# Side-chain changes in a minibinder against an Enterobacterales hemagglutinin

The target was a hemagglutinin from Enterobacterales, possibly a single domain of it.

Target sequence: MGGTGSGTPGGWGPQDEENARNREQQQNRVDELSKIYDKNSPSQELTIDGQTIRQGSGGNRYTTRIFDSQNLTDSQIYNYAEQLAGQPLTKVKDGIYITKLEDGTAITLRNVSSSADKTGARWTVEIRNSPHLSQIENGLGRNAEIKFR

Starting binder sequence: SLLIRMYIKLYYRILRVAKEIEVSEKYVKKVMSQFFYSLRNGLSLNEFAEEIKKLPIDEYFLYRVQTRIDSVIRRQ

Computed backbone of the complex, before any changes:
Amino acid sequence: MGGTGSGTPGGWGPQDEENARNREQQQNRVDELSKIYDKNSPSQELTIDGQTIRQGSGGNRYTTRIFDSQNLTDSQIYNYAEQLAGQPLTKVKDGIYITKLEDGTAITLRNVSSSADKTGARWTVEIRNSPHLSQIENGLGRNAEIKFR
Amino acid sequence: SLLIRMYIKLYYRILRVAKEIEVSEKYVKKVMSQFFYSLRNGLSLNEFAEEIKKLPIDEYFLYRVQTRIDSVIRRQ
């Protein structure tokens, strides 16, 4: 396993530390998502900042999970999205935050939805083009979407 | 050809994104103008992606279109 030879010849340096952090955050993201996307026994609950929320009905897609989250503040949801990203989000408009990860994963946190969105979500965390979500047994592919009502 | 098939998949995805985020039609027209120019001249999707960065379009729309370009490229 190539844990050496990043950008620093002959040793461990700042690039090696960044790579290790990126790998850890990738694994954390996969572990977190696999709990709610598990094919056989998906968790109906998610705990954020000490608050437990439960999945609600109304999801229309295999890759979408919807939580009844009225007990969470916008700030708690924002912090959860940043935790999943493993890096800060950038505001591009009121209610729309994005970041692109080193592995090509695109993460969006938004409180705006199309008029066709019937879920009632306050916030949506969308993860797209992740090369690591396919590790999750439910066949998630490269995309996941978590809606907070 | 593979390139043409990738552009066909991308066409529907761009229009779907535009509808989903309800972006101004003027930005859709700019992106689609570049889309058809790029298709006609055989540019790769990576080259198309670089060209649309130069367009004076909504930043969120650009981000969403770039994400879909990446999706099409990586699935091939």

All structures and outcomes were computed rather than measured, with each effect judged by comparing predicted interfaces.

## Round 1: D70N

D70N, in helix 4 of the binder, made the modelled interaction much weaker than that of the starting design. D70 had formed a salt bridge with target K100, and the variant could not be placed reliably on the target. Asparagine is about the size of aspartate but neutral, which suggested that the negative charge mattered.

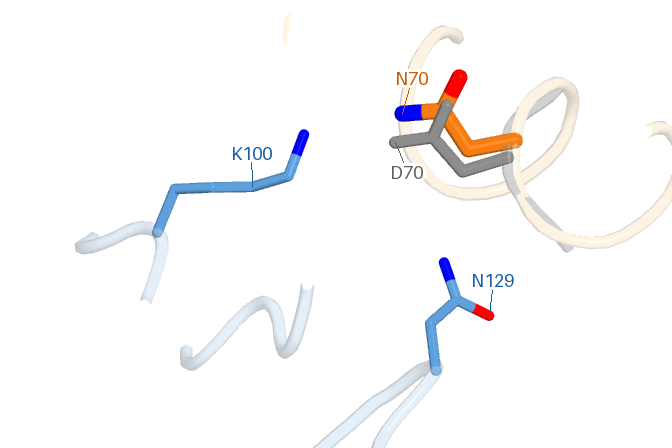
D70N laid onto the earlier design's pose, with the old side chain in gray, the new one in orange, and target K100 and N129 in blue. Here and below, any dashes link polar atoms that lie close in one sampled model; some don't hold up in repeat predictions, and the text doesn't count them.

## Round 2: R64K, T67W and R68E

Together, the helix 4 changes R64K, T67W and R68E greatly weakened the modelled interaction. Binder R64 and R68 had faced like charges in target R110 and R128, respectively, while binder T67 had rested against R128 and hydrogen-bonded through its backbone to target N129. No dependable arrangement was predicted afterwards. Tryptophan may have been too bulky, but this round did not separate the three changes.

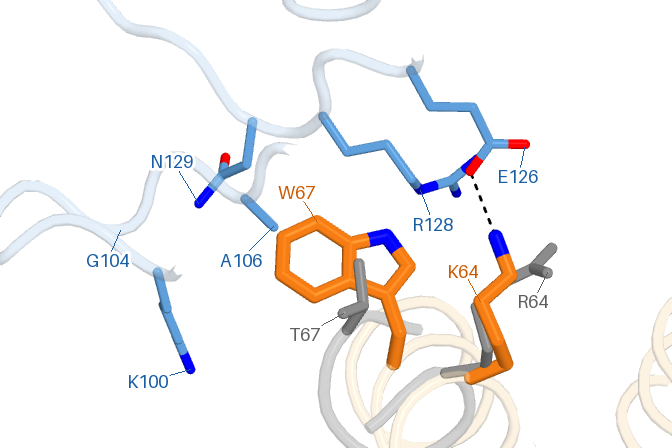
T67W and R64K, with target residues including A106, R128 and N129.

## Round 3: Y63F

With Y63F in helix 4, the modelled interaction became much stronger, and the variant became the running best. Y63 had lain against target I98 and A106, with hydrogen bonds to target T108 and the backbone of I107. F63 kept the nonpolar contacts and gave up the hydrogen bonds. A hydroxyl must shed water to enter an interface, and its bonds here may not have repaid that cost.

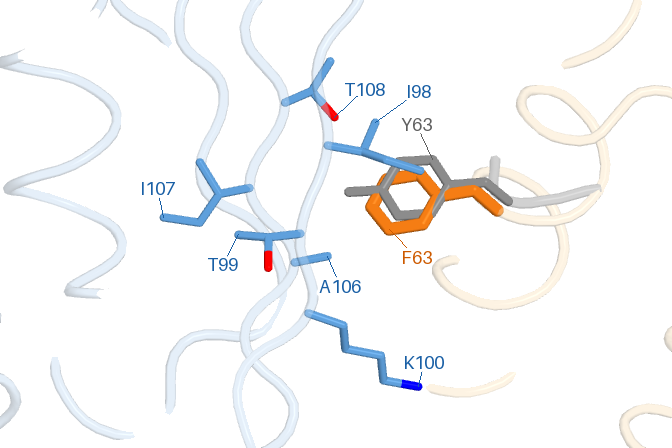
Y63F beside target I98, A106, I107 and T108.

## Round 4: R75E

R75E, near the end of helix 4, left the modelled interaction essentially unchanged and was not kept. Neither arginine nor glutamate made a persistent contact with the target, which probably explained why even a charge reversal had so little effect.

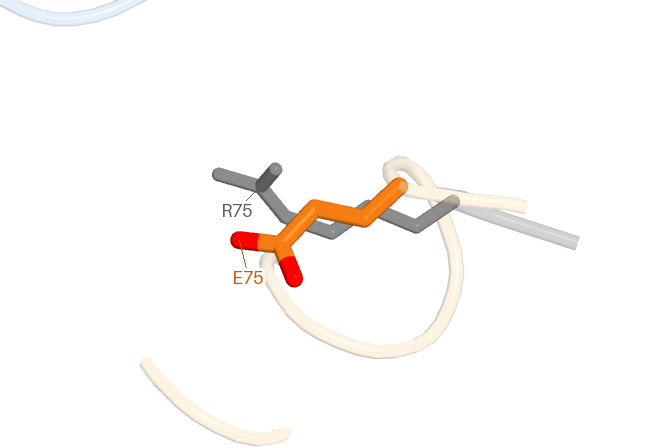
R75E, with no target residue near enough to be drawn.

## Round 5: F63R, T67Y and S71L

The modelled interaction was far weaker after F63R, T67Y and S71L, all in helix 4. In the running best, F63 had met target I98 and A106, T67 had met target R128 and N129, and S71 had hydrogen-bonded to target N129. The variant's placement was uncertain. A charge on a nonpolar patch, a large ring at position 67 and the loss of the serine hydroxyl were all plausible causes.

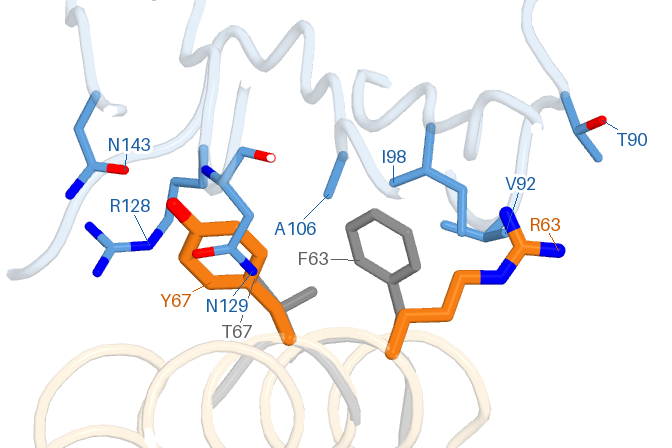
F63R and T67Y laid onto the earlier design's pose, near target I98, A106, R128 and N129.

## Round 6: D70N

D70N, now made in the binder carrying F63, again weakened the modelled interaction sharply. The change removed the charge that paired with target K100, and the prediction no longer settled on a binding mode. The gain at position 63 apparently could not make up for that salt bridge.

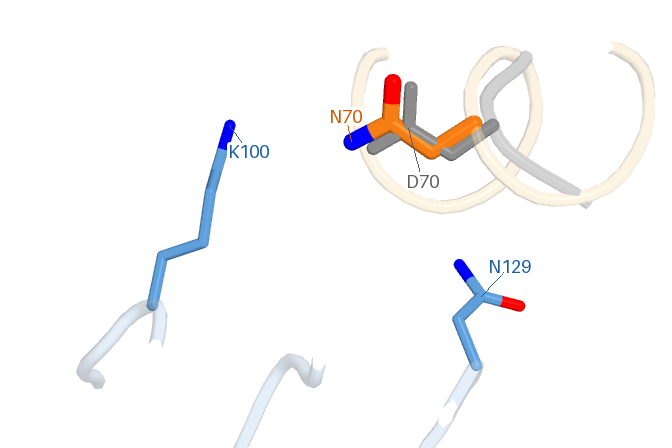
D70N with target K100 and N129.

## Round 7: E20N, T67D and R68D

Combining E20N in helix 1 with T67D and R68D in helix 4 gave a much weaker modelled interaction. Binder D67 kept the threonine's contacts and added a salt bridge to target R128 and a hydrogen bond to target N129. However, N20 lost a glancing contact with target S114, and D68 did not engage target R128 as R68 had.

Elsewhere, binder E22 lost its hydrogen bonds to target S115, binder Y60 left target T108, and binder R13 approached the like charge of target R128. No single change could be blamed, but new polar contacts were clearly no guarantee of a better prediction.

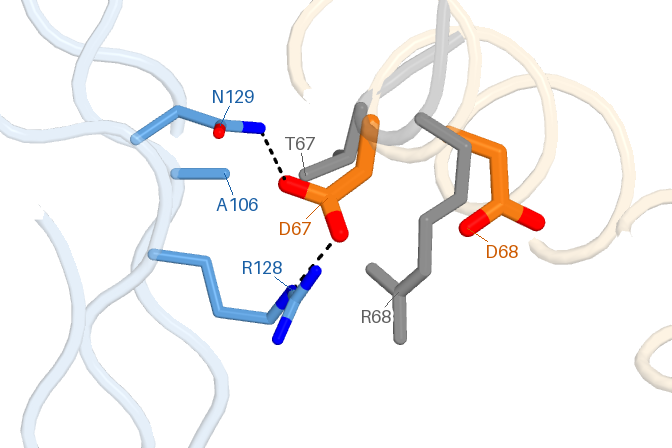
T67D and R68D near target A106, R128 and N129.

## Round 8: T67I, D70E and R74N

The helix 4 changes T67I, D70E and R74N made no appreciable difference to the modelled interaction, so the running best stood. I67 added contact with target A106, E70 preserved the salt bridge to target K100, and N74 lay against target R142 without the former like-charge pairing. Binder E22 and Y60 lost their contacts with target S115 and T108, respectively. Either acid seemed acceptable at position 70, although gains and losses might have cancelled.

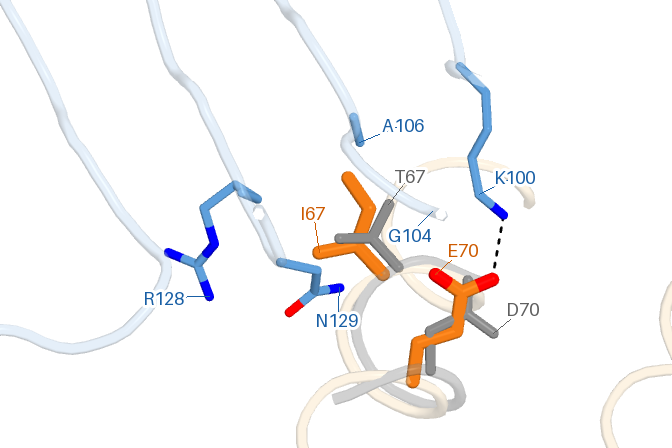
T67I and D70E with target K100, A106, R128 and N129.

## Round 9: R68E

On its own, R68E in helix 4 strengthened the modelled interaction, and it joined Y63F in the running best. R68 had pressed against the similarly charged target R128, whereas E68 formed a salt bridge with it. Turning repulsion into attraction probably outweighed the loss of the hydrogen bonds from binder E22 to target S115 and the approach of binder R13 to target R128. The result also made R68E an unlikely cause of the decline in round 2.

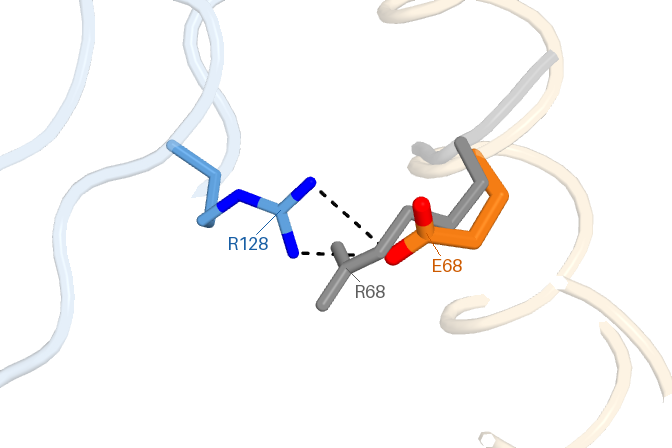
R68E beside target R128.

## Round 10: T67I

The modelled interaction held steady with T67I alone, and threonine was retained. Isoleucine preserved the contact with target R128 and the backbone hydrogen bond to target N129, and also reached target A106. Both residues branch at the beta carbon, so this helix 4 site appeared to accept that shape with or without a hydroxyl.

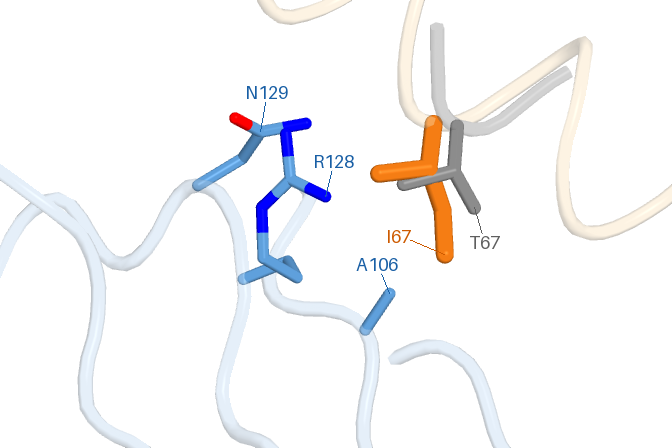
T67I among target A106, R128 and N129.

## Round 11: S71E

S71E in helix 4 left the modelled interaction about as strong as before and was not carried forward. S71 had only grazed target R128 and N129, while E71 formed a salt bridge with R128 and a hydrogen bond to target N143. Meanwhile, binder R64 came near target R128, and binder R74 traded a hydrogen bond to the backbone of target D103 for one to N129. With binder E68 already paired to R128, another acid may have had little to add.

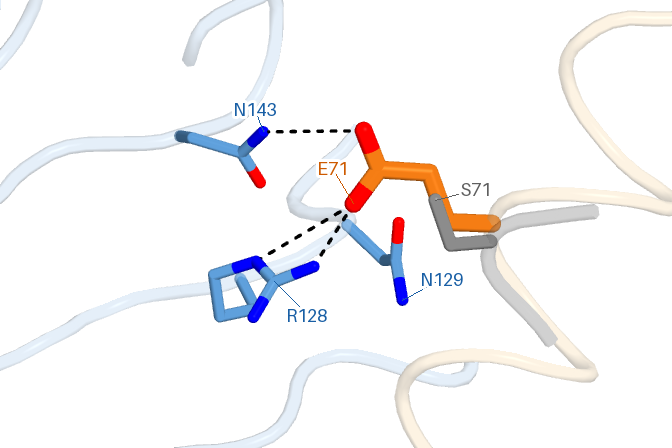
S71E with target R128, N129 and N143.

## Round 12: T67H

A far weaker modelled interaction followed T67H in helix 4. Threonine had sat against target R128 with its backbone bonded to target N129, but the histidine variant had no trustworthy placement. Since isoleucine had been tolerated, the missing hydroxyl was an unlikely cause. More probably, the broad, polar ring fitted poorly there.

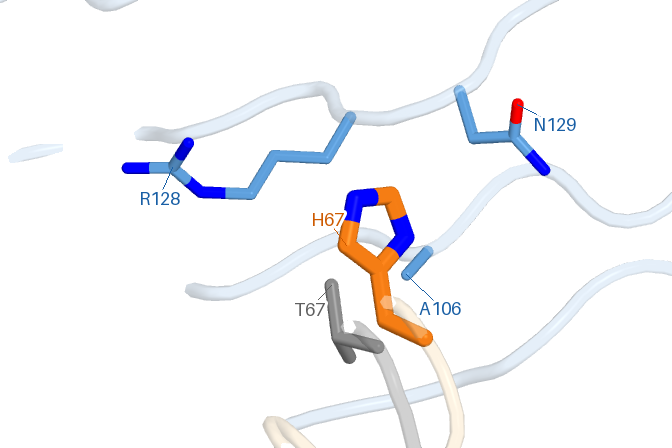
T67H near target A106, R128 and N129.

## Round 13: D58G

D58G, in the loop before helix 4, weakened the modelled interaction greatly. D58 had formed a salt bridge with target K93, and no convincing complex was predicted for the variant. Glycine removes the charge and also frees the backbone, so both lost attraction and a looser loop may have contributed.

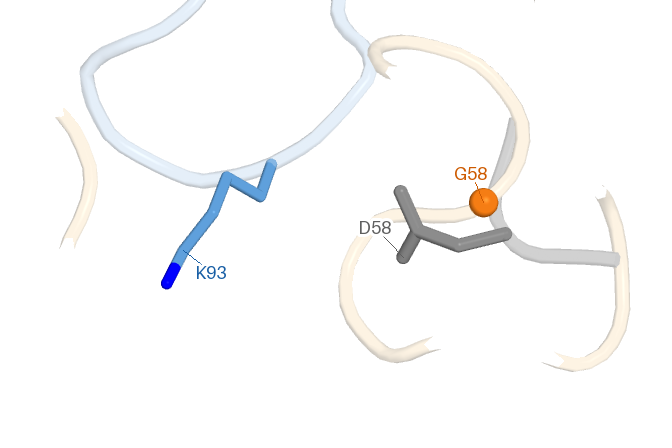
D58G beside target K93.

## Round 14: I4R, R74M and R75E

The modelled interaction grew stronger with I4R in helix 1 and R74M and R75E in helix 4, and all three entered the running best. R74 had contacted target N129 and R142 and hydrogen-bonded to the backbone of target D103, but it shared the positive charge of R142. M74 lost the D103 bond, stayed against N129 and R142, and made a backbone hydrogen bond to R142. Binder R13 also no longer lay close to target R128.

Neither I4 nor R4 consistently touched the target, and E75 lost the arginine's marginal contact with target N143. Relief of repulsion at position 74 was thus a plausible explanation, but no variant isolated R74M.

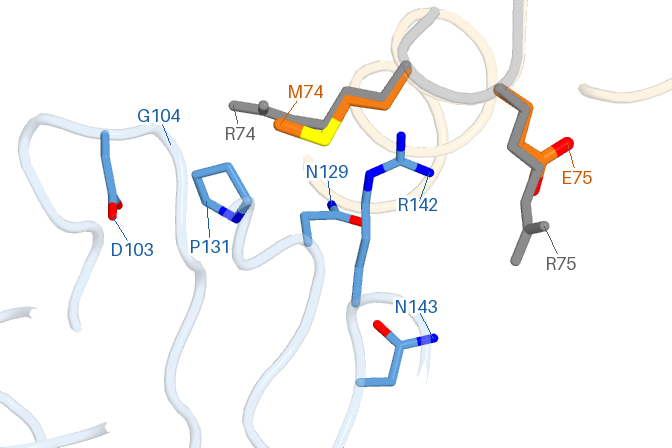
R74M and R75E near target D103, N129, R142 and N143.

## Round 15: Q66E

Q66E had no clear effect on the modelled interaction and was not adopted. Although this position lay in helix 4 next to binder T67, neither glutamine nor glutamate made lasting contact with the target. An added negative charge seemed to offer little without a partner.

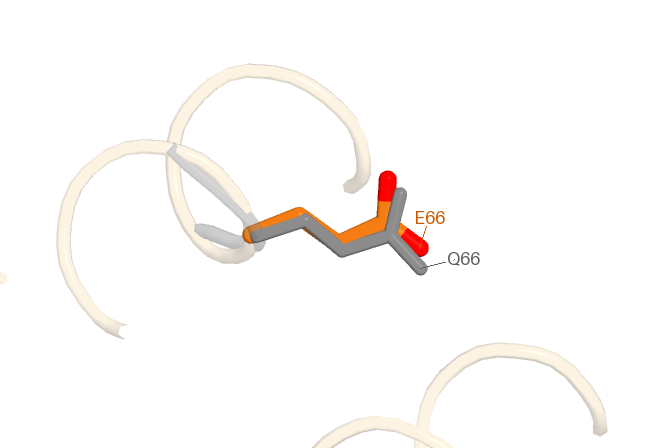
Q66E, with no target residue close enough to appear.

## Round 16: F63R

By itself, F63R in helix 4 made the modelled interaction much weaker. The phenyl ring had covered target I98 and A106, and the arginine variant could not be positioned with any certainty. That nonpolar patch probably offered nothing to offset the burial of a charge. This change alone might have sufficed for the loss in round 5.

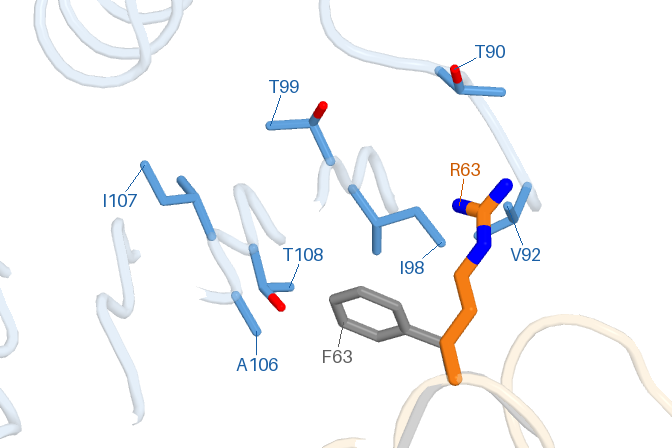
F63R laid onto the earlier design's pose, with target residues including I98, A106 and T108.

## Round 17: D58P

The loop change D58P weakened the modelled interaction, though less severely than D58G had. The salt bridge to target K93 disappeared, and proline made no regular contact in its place. Both replacements pointed to the value of the acid, and proline's rigidity may have limited the damage.

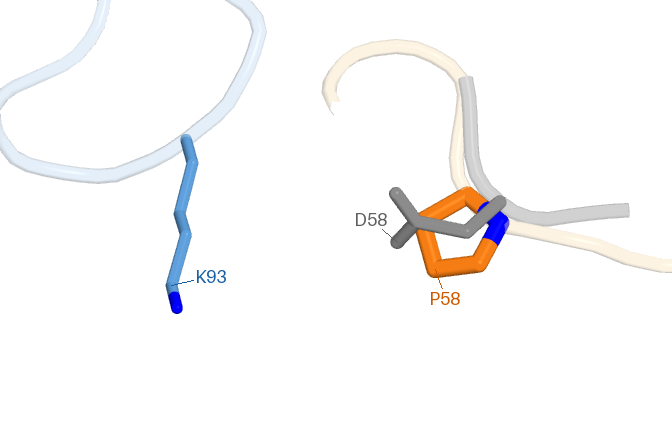
D58P with target K93.

## Round 18: Y60I

With Y60I, early in helix 4, the modelled interaction became far weaker. Y60 had spread across target V92, K93, I96 and I98, whereas the variant's position on the target was unresolved. Isoleucine is hydrophobic too, but it probably lacked the reach and flat face needed to cover this strand surface.

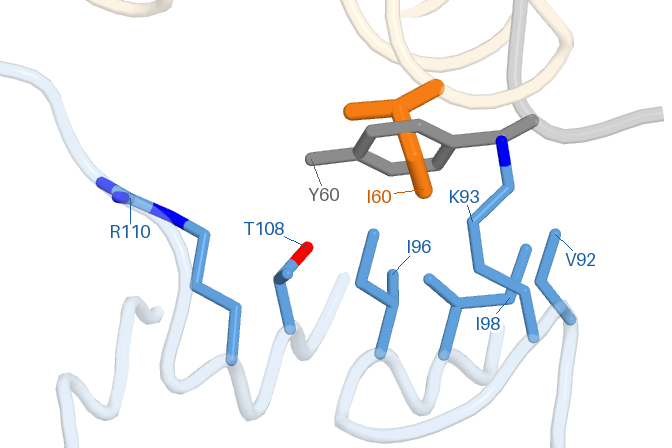
Y60I near target V92, K93, I96 and I98.

## Round 19: F63I, D70Q and M74T

F63I, D70Q and M74T, all in helix 4, produced a much weaker modelled interaction and were not kept. F63 had contacted target I98 and A106, D70 had paired with target K100, and M74 had lain along target N129 and R142. The new complex was too uncertain for its contacts to be read. Losing the charge at position 70 could have been enough, as with D70N, so the separate effects of F63I and M74T remained unknown.

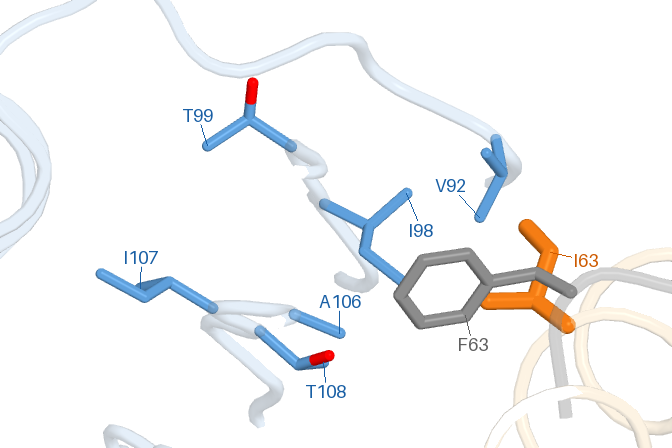
F63I with target residues including I98, A106 and T108.

## The final design and what the predictions favored

The best design overall came from round 14 and carried I4R, Y63F, R68E, R74M and R75E. Its modelled interaction was much stronger than that of the starting design, and its interface was predicted with confidence.

Final binder sequence: SLLRRMYIKLYYRILRVAKEIEVSEKYVKKVMSQFFYSLRNGLSLNEFAEEIKKLPIDEYFLFRVQTEIDSVIMEQ

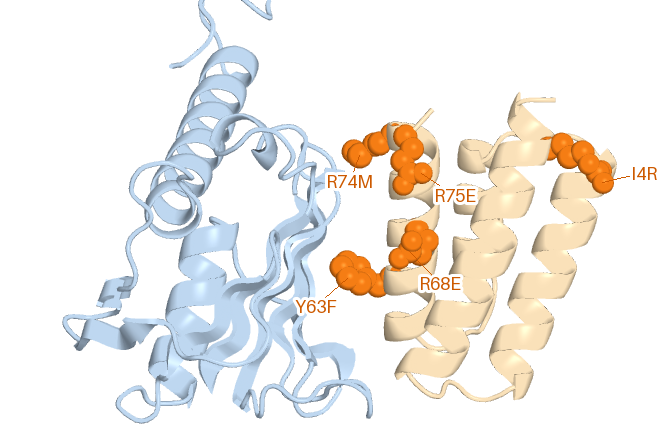
The whole final complex, with the target in pale blue, the binder in pale orange, and side chains that differ from the start as orange spheres.

Helix 4 and the loop before it carried the predicted interface. Against the target's nonpolar strand surface, the predictions favored aromatic side chains: binder Y60 over target V92, K93, I96 and I98, and binder F63 over target I98 and A106. Binder E59 also touched target V92 but was never varied. Phenylalanine was preferred to tyrosine at position 63, despite the hydrogen bonds that tyrosine made.

Around this patch, the predictions favored acids matched to the target's basic residues: D58 with target K93, E68 with target R128, and D70 with target K100. Binder position 67 suited a beta-branched residue, either threonine or isoleucine. An uncharged methionine at position 74 appeared to suit target R142, although that evidence came only from combined changes.

The changes to avoid, by these predictions, were removal of the acid at 58 or 70, isoleucine at 60, arginine at 63, and histidine, or possibly any ring, at 67. Extra acids at 66, 71 or 75 brought no gain on their own, which suggested that negative charge helped mainly where it met an otherwise unpaired positive charge on the target.